Engineer: This site on 5'-deoxynucleotidase mixes greasy side chains with charged groups and exposed backbone. A binder has to cover the nonpolar surface while compensating any polar group it takes away from water.

The target sequence is MGKSGGNATCPVPDLNPPAYRQPMTLLDSLLRLLPLDDLPRTGWILGGVTQPESVAGHILGTSHLALALAPQIEPPLELSRVLAMALVHDAPEAGSGDLPRPAAIHLPEGAKKQMEDALAGEILAPLSGPATEAWAEYSAQETREARFVALCDSLQMGVRWVGYQRAGWRGLGEFEAHFSNLDCEGFPAAESLRQEILGSGTA

The starting design, a 76-residue minibinder, is MSRDQFLTPEENRQLLLEATRLIVYFVRKAERDPSVTPEHPDTPDLTEVIFLKVNAATDRAAYEKASAILAKYRGK

A model of the two together, with the target as the first chain:
Amino acid sequence: MGKSGGNATCPVPDLNPPAYRQPMTLLDSLLRLLPLDDLPRTGWILGGVTQPESVAGHILGTSHLALALAPQIEPPLELSRVLAMALVHDAPEAGSGDLPRPAAIHLPEGAKKQMEDALAGEILAPLSGPATEAWAEYSAQETREARFVALCDSLQMGVRWVGYQRAGWRGLGEFEAHFSNLDCEGFPAAESLRQEILGSGTA
Amino acid sequence: MSRDQFLTPEENRQLLLEATRLIVYFVRKAERDPSVTPEHPDTPDLTEVIFLKVNAATDRAAYEKASAILAKYRGK
């Protein structure tokens, strides 16, 4: 069992090896993903948005962006891998919840990634081999496709920021500042959209 | 593990929402007071709650422990 008494140093808990567990079925995995529909994006709550998008809504928005921008990228991206990565990139949050950066900085170094990789393996393996391959490629952040999906993830935050600004929410300067510093240098269509988003949200 | 060891969808949903609320509580408290850390005796042990919650998906003892911690902060 873990630590007691609020002691700061925490070994990363051992996520029990599956050697003596029944494998999850496809249905079990699909049921495990359902909470994404209800799980709010915690960063927006911290910014004062009372009923923010769900994690699933964020995933869909990221996938829409990937579809819109990927065809404009040269040399061509592998669209099937891009879309698979967009769909699975937040799957671990069905187990961990959405852990925003202000909370994540309090975790031990490497703990979040270790947790996410373990959860992704458990949740996605019953879905398919391609689902687990998409997570591995996304998590590694080494291919153009994976980097592009991470960029779409960030652009989706920008689109939502504009939406919240237009709905009357204020006090979202942290999101504006983070988005203003987003590096799109490898993807000109993304930079064009970033500029459009900034113009729309700061008007 | 049998299906009896997995959380029901409603148990998982409630655990995730309560953990989200605790995270928000901790972050806001830490923003107001720099001495607030995960290790401070008057704050939740955020690391423990997060990792117990992750284990809770496949370990009902971990679920019960995480729920007990979260219950302490319900209403905060």
């Amino acid at each position: 069992m873990g630590k007691s008494g609020g002691n700061a140093t925490c070994p990363v808990p051992d996520l029990n090896p599956p050697a003596y567990r029944q494998p999850m079925t496809l249905l079990d995995s699909l049921l495990r993903l359902l909470p994404l529909d209800d799980l709010p994006r915690t960063g927006w709550i911290l910014g004062g948005v009372t009923q923010p998008e769900s994690v699933a809504g964020h995933i869909l928005g990221t996938s829409h962006l990937a579809l819109a921008l990927a065809p404009q990228i040269e040399p061509p991206l592998e669209l099937s891998r891009v879309l698979a990565m967009a769909l699975v990139h937040d799957a671990p949050e069905a187990g961990s919840g959405d852990l925003p950066r202000p909370a994540a900085i309090h975790l031990p170094e490497g703990a979040k990634k270790q947790m996410e990789d373990a959860l992704a393996g458990e949740i996605l393996a019953p879905l398919s081999g391609p689902a687990t391959e998409a997570w591995a490629e996304y998590s590694a952040q080494e291919t153009r496709e994976a980097r592009f999906v991470a960029l779409c993830d960030s652009l989706q935050m920008g689109v939502r920021w504009v939406g919240y600004q237009r709905a009357g929410w204020r006090g979202l300067g942290e999101f504006e500042a983070h988005f203003s510093n987003l590096d799109c240098e490898g993807f000109p269509a993304a930079e064009s959209l970033r500029q459009e988003i900034l113009g729309s949200g700061t008007a | 593990m049998s299906r009896d060891q997995f959380l029901t969808p409603e148990e998982n949903r409630q655990l995730l929402l309560e953990a989200t609320r605790l995270i928000v509580y901790f972050v806001r408290k830490a923003e107001r007071d720099p001495s607030v850390t995960p290790e401070h005796p008057d704050t939740p042990d955020l690391t423990e709650v997060i990792f117990l919650k992750v284990n809770a998906a496949t370990d009902r003892a971990a679920y019960e422990k995480a729920s007990a911690i979260l219950a302490k902060y319900r209403g905060k």

Analyst: Every structure and every shift in binding here is a prediction, not a measurement. At the start, the binder's first helix lies against target P35, D38, I45, L46 and L99, while its second meets target P13, L15, L107 and M115. Each trial alters the best design so far, the incumbent.

Engineer: Can you tell me how binding shifts, if at all, with the binder replacement D45N?

Analyst: It is not predicted to shift. This second-helix position makes no lasting contact with the target as either aspartate or asparagine, which may be why removing the charge matters little. Binder T58 loses its hold on target R21 at no evident cost. The starting design stays.

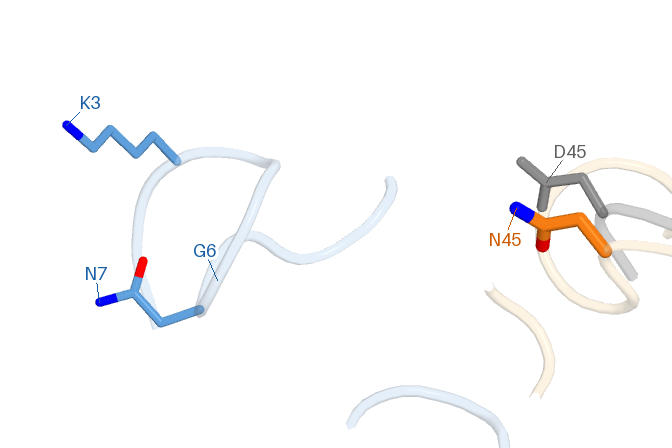
D45N near target K3, G6 and N7, with the old side chain gray, the new one orange and target residues blue. These views use one predicted model apiece and draw its polar contacts as dashes; a bond that most other predictions lack is treated as absent in the text.

Engineer: How does A19Q stack up against the incumbent?

Analyst: Far ahead in predicted binding. The first-helix alanine has no steady partner, whereas glutamine reaches the backbone of target S96 and hydrogen-bonds to it. Binder K53 gives up its own bond there, and binder R3 and F6 gain contact with target D28. A long, neutral amide seems well suited to this backbone. A19Q is carried forward.

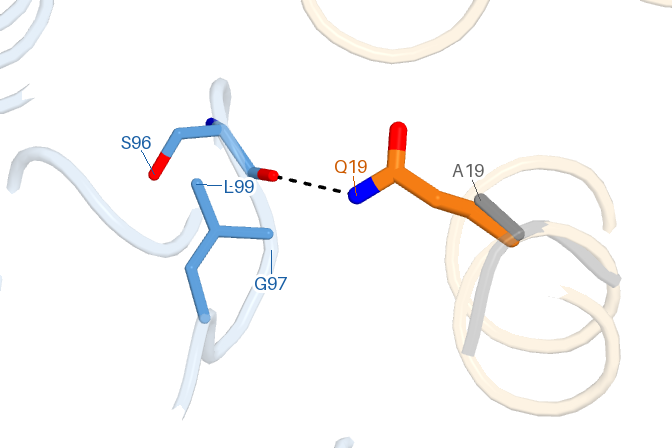
A19Q with target S96, G97 and L99.

Engineer: Is the D59P variant a stronger binder?

Analyst: No, it is modelled as weaker. The loop aspartate only grazes target R21, and proline loses even that. Farther off, binder R3 and F6 leave target D28, and binder P9 leaves target L31. Proline restricts the backbone, so it may change how the whole binder sits.

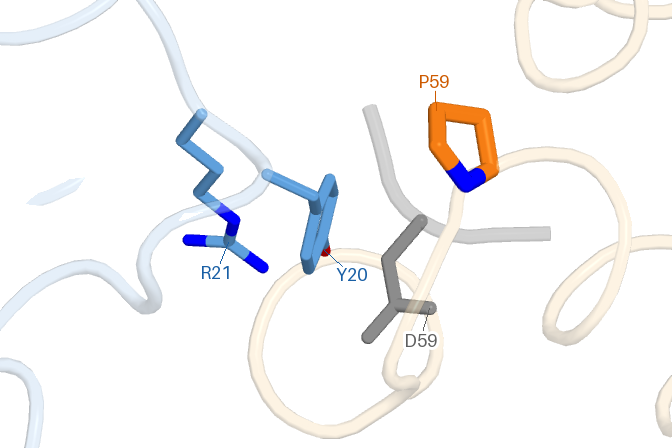
D59P beside target Y20 and R21.

Engineer: Give me the expected outcome of N12H together with F51L.

Analyst: Binding is likely impaired. In the first helix, N12 rests against target P35, while histidine only brushes that area. In the second, F51 spans target P13, L107, P108 and A111, while the smaller leucine keeps only P13. Lost nonpolar coverage is a plausible cause, but the trial cannot separate the two replacements. Neither is kept.

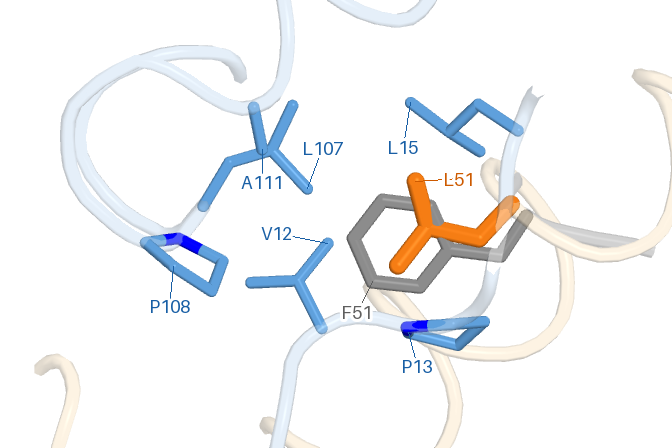
F51L among target P13, L107, P108 and A111.

Engineer: Does N12Q hurt binding?

Analyst: Yes, the predicted loss is large. Glutamine keeps target P35 and adds target R32, but elsewhere binder R3, I50 and F51 lose target D28, L107 and P108, respectively. The longer side chain may nudge the binder out of position, so a new local contact need not be a net gain.

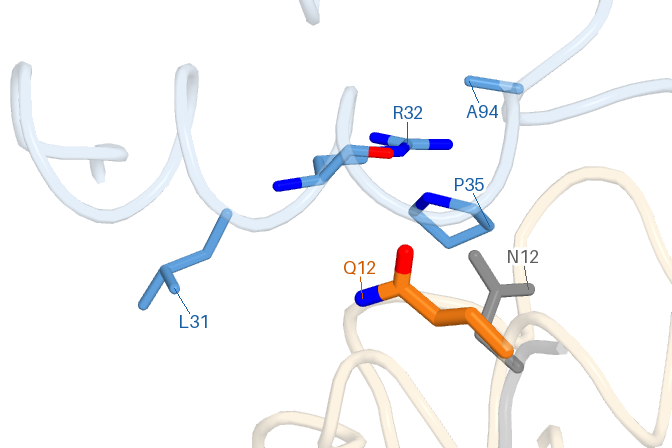
N12Q with target L31, R32, P35 and A94.

Engineer: Which way, if any, does binding shift with P44Q and L46F?

Analyst: Sharply upward, in the prediction. Both sit in the second helix. Position 44 has no steady target contact before or after. L46 has none either, but phenylalanine lies against target A103, H106 and L107. A broad ring covering that largely nonpolar patch is the likelier explanation, though neither replacement is tested alone. Both join A19Q in the incumbent.

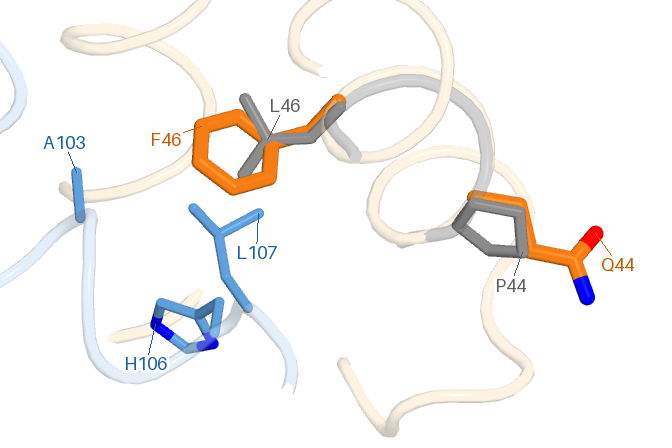
L46F and P44Q with target A103, H106 and L107.

Engineer: How does R13Q compare with that incumbent?

Analyst: Roughly level in computed binding. The first-helix arginine touches target P35 and D38 and forms a salt bridge with D38. Glutamine keeps both contacts without the charge pairing, and binder V54 gains target L119. The salt bridge appears dispensable, but R13 stays.

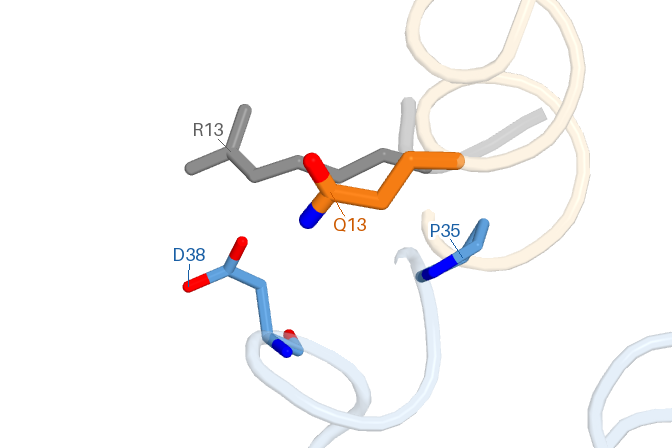
R13Q beside target P35 and D38.

Engineer: Does R13P make a stronger binder?

Analyst: No, it is expected to be far weaker. The variant cannot be placed reliably on the target, so its contacts are unknown. Proline lacks the backbone hydrogen that a helix needs, and it may distort the stretch facing target P35 and D38.

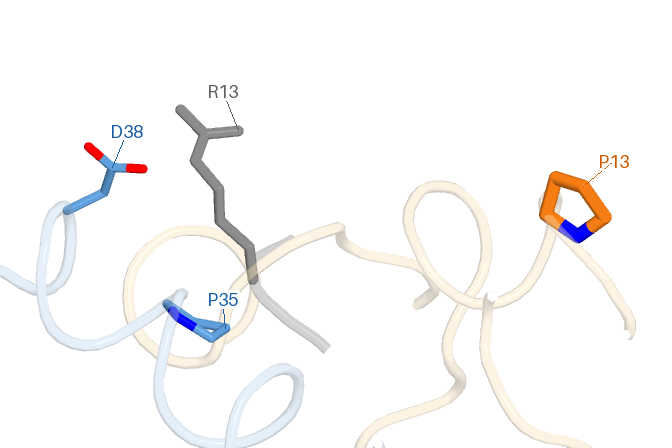
R13P laid onto the earlier design's pose, near target P35 and D38.

Engineer: What outcome is expected for R13E?

Analyst: Binding is likely much impaired, again with no dependable bound arrangement. Glutamate would put a negative charge where arginine pairs with target D38. Since neutral glutamine is tolerated, repulsion is a better explanation than the missing salt bridge.

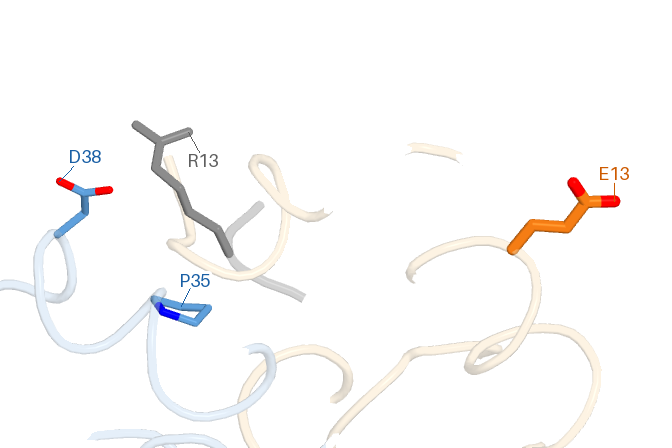
R13E superimposed on the earlier design's pose, with target P35 and D38.

Engineer: Does E31D harm binding?

Analyst: Yes, severely, according to the prediction, and the variant's placement is uncertain. E31, in the first helix, makes only a glancing contact with target P102, so the contacts do not explain this. Aspartate keeps the charge but is shorter and less favorable in helices, which might contribute.

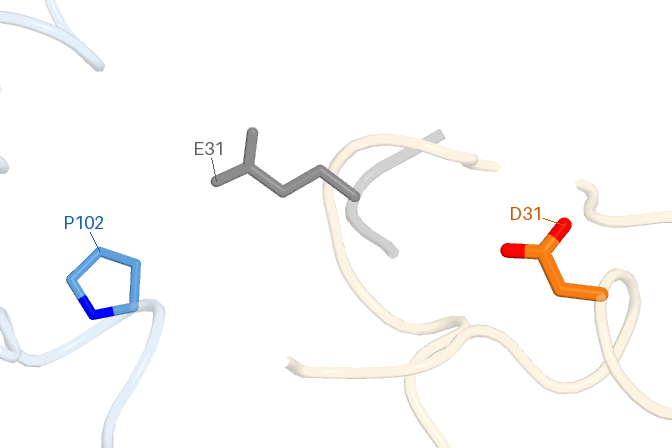
E31D laid onto the earlier design's pose, beside target P102.

Engineer: Could you tell me whether binding shifts with I50A?

Analyst: It is predicted to shift upward. The second-helix isoleucine presses against target L99, L107 and M115, while alanine only skims the latter two. Meanwhile binder F46 gains target L99, and binder L16 and I23 gain target L39 and T42, respectively. Removing bulk may let these other side chains settle closer. I50A is carried forward.

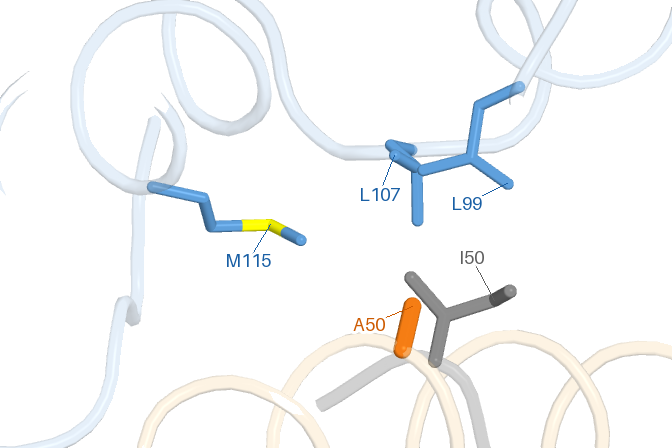
I50A with target L99, L107 and M115.

Engineer: Where does L16F with F26E stand against the incumbent?

Analyst: Far behind in predicted binding, with no trustworthy placement. In the incumbent's first helix, L16 fits among target P35, L39 and A94, and F26 leans on target H106. Phenylalanine may crowd the first site, and glutamate removes an aromatic face from the second. Either or both could be responsible.

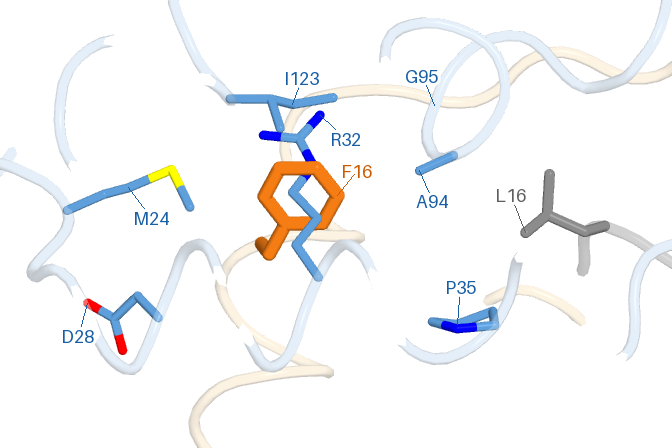
L16F laid onto the earlier design's pose, with target residues including R32, P35, A94 and G95.

Engineer: Is V27T a stronger binder?

Analyst: No, it is modelled to bind about as well. Threonine has valine's branched shape and keeps target L46 and P102 from this first-helix position, though it loses target A103. Similar shape seems enough to accommodate the hydroxyl. V27 stays.

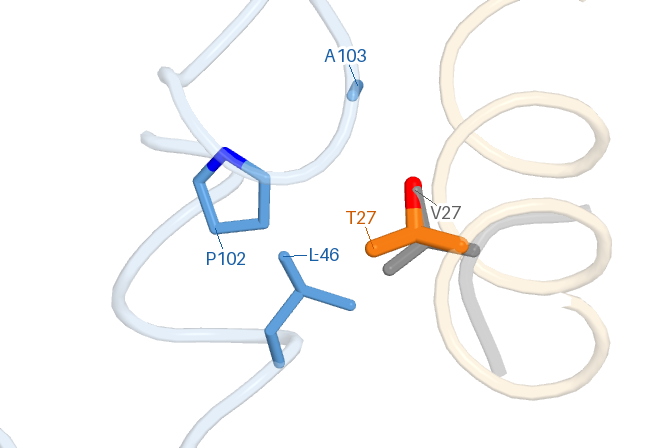
V27T with target L46, P102 and A103.

Engineer: Report the expected outcome of Q19G with V54P.

Analyst: Likely comparable to the incumbent. Glycine loses the hydrogen bond to target S96, but binder K53 bonds to that backbone again. In the second helix, proline keeps target M115, trades target L15 for L119, and makes a backbone hydrogen bond to target R32. These gains may offset the losses, which also include some packing by binder L16 and I23. Neither replacement is shown to be harmless alone, and neither is kept.

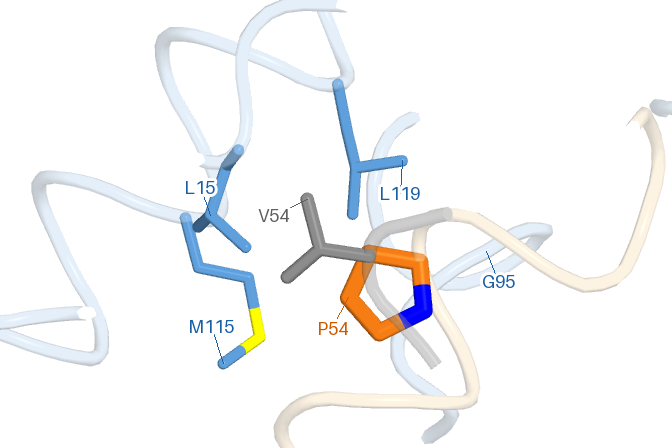
V54P among target L15, G95, M115 and L119.

Engineer: Does R13Q hurt binding now that I50A is present?

Analyst: No, predicted binding is essentially unchanged. Glutamine again touches target P35 and D38 without the salt bridge, although binder L16 slips off P35. The incumbent stands.

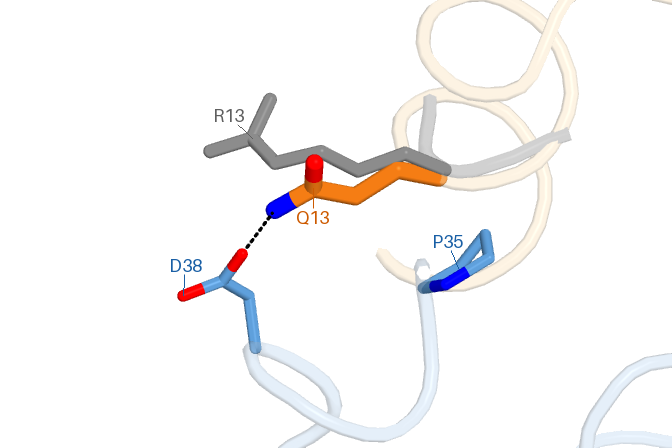
R13Q with target P35 and D38.

Engineer: Which design comes out best overall?

Analyst: The one carrying A19Q, P44Q, L46F and I50A. It is predicted to bind far better than the start, and its interface is modelled with confidence.

Its sequence is MSRDQFLTPEENRQLLLEQTRLIVYFVRKAERDPSVTPEHPDTQDFTEVAFLKVNAATDRAAYEKASAILAKYRGK

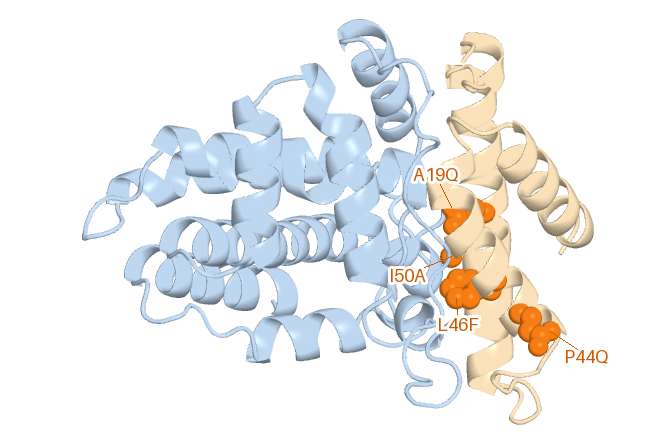
The final complex, with the target pale blue, the binder pale orange and side chains that differ from the start as orange spheres.

Engineer: So what does this target want from a binder?

Analyst: The predictions favor broad nonpolar coverage with a hydrogen bond to the backbone of target S96, supplied by glutamine at binder position 19. Along the first helix, binder L16, I23, V24, F26 and V27 provide the packing, with threonine tolerated at 27. Position 13, facing target D38, accepts arginine or neutral glutamine.

In the second helix, they favor an aromatic ring at 46 against target A103, H106 and L107, seen only alongside P44Q, and a small residue at 50 once that ring is present. Binder F51 and V54 cover the nonpolar surface around target M115.

They disfavor glutamate at binder position 13, proline at 13 or 59, and the pairs N12H with F51L and L16F with F26E. They also warn against trusting conservative replacements: N12Q and E31D each change a side chain by a single methylene, and both are predicted to weaken binding greatly.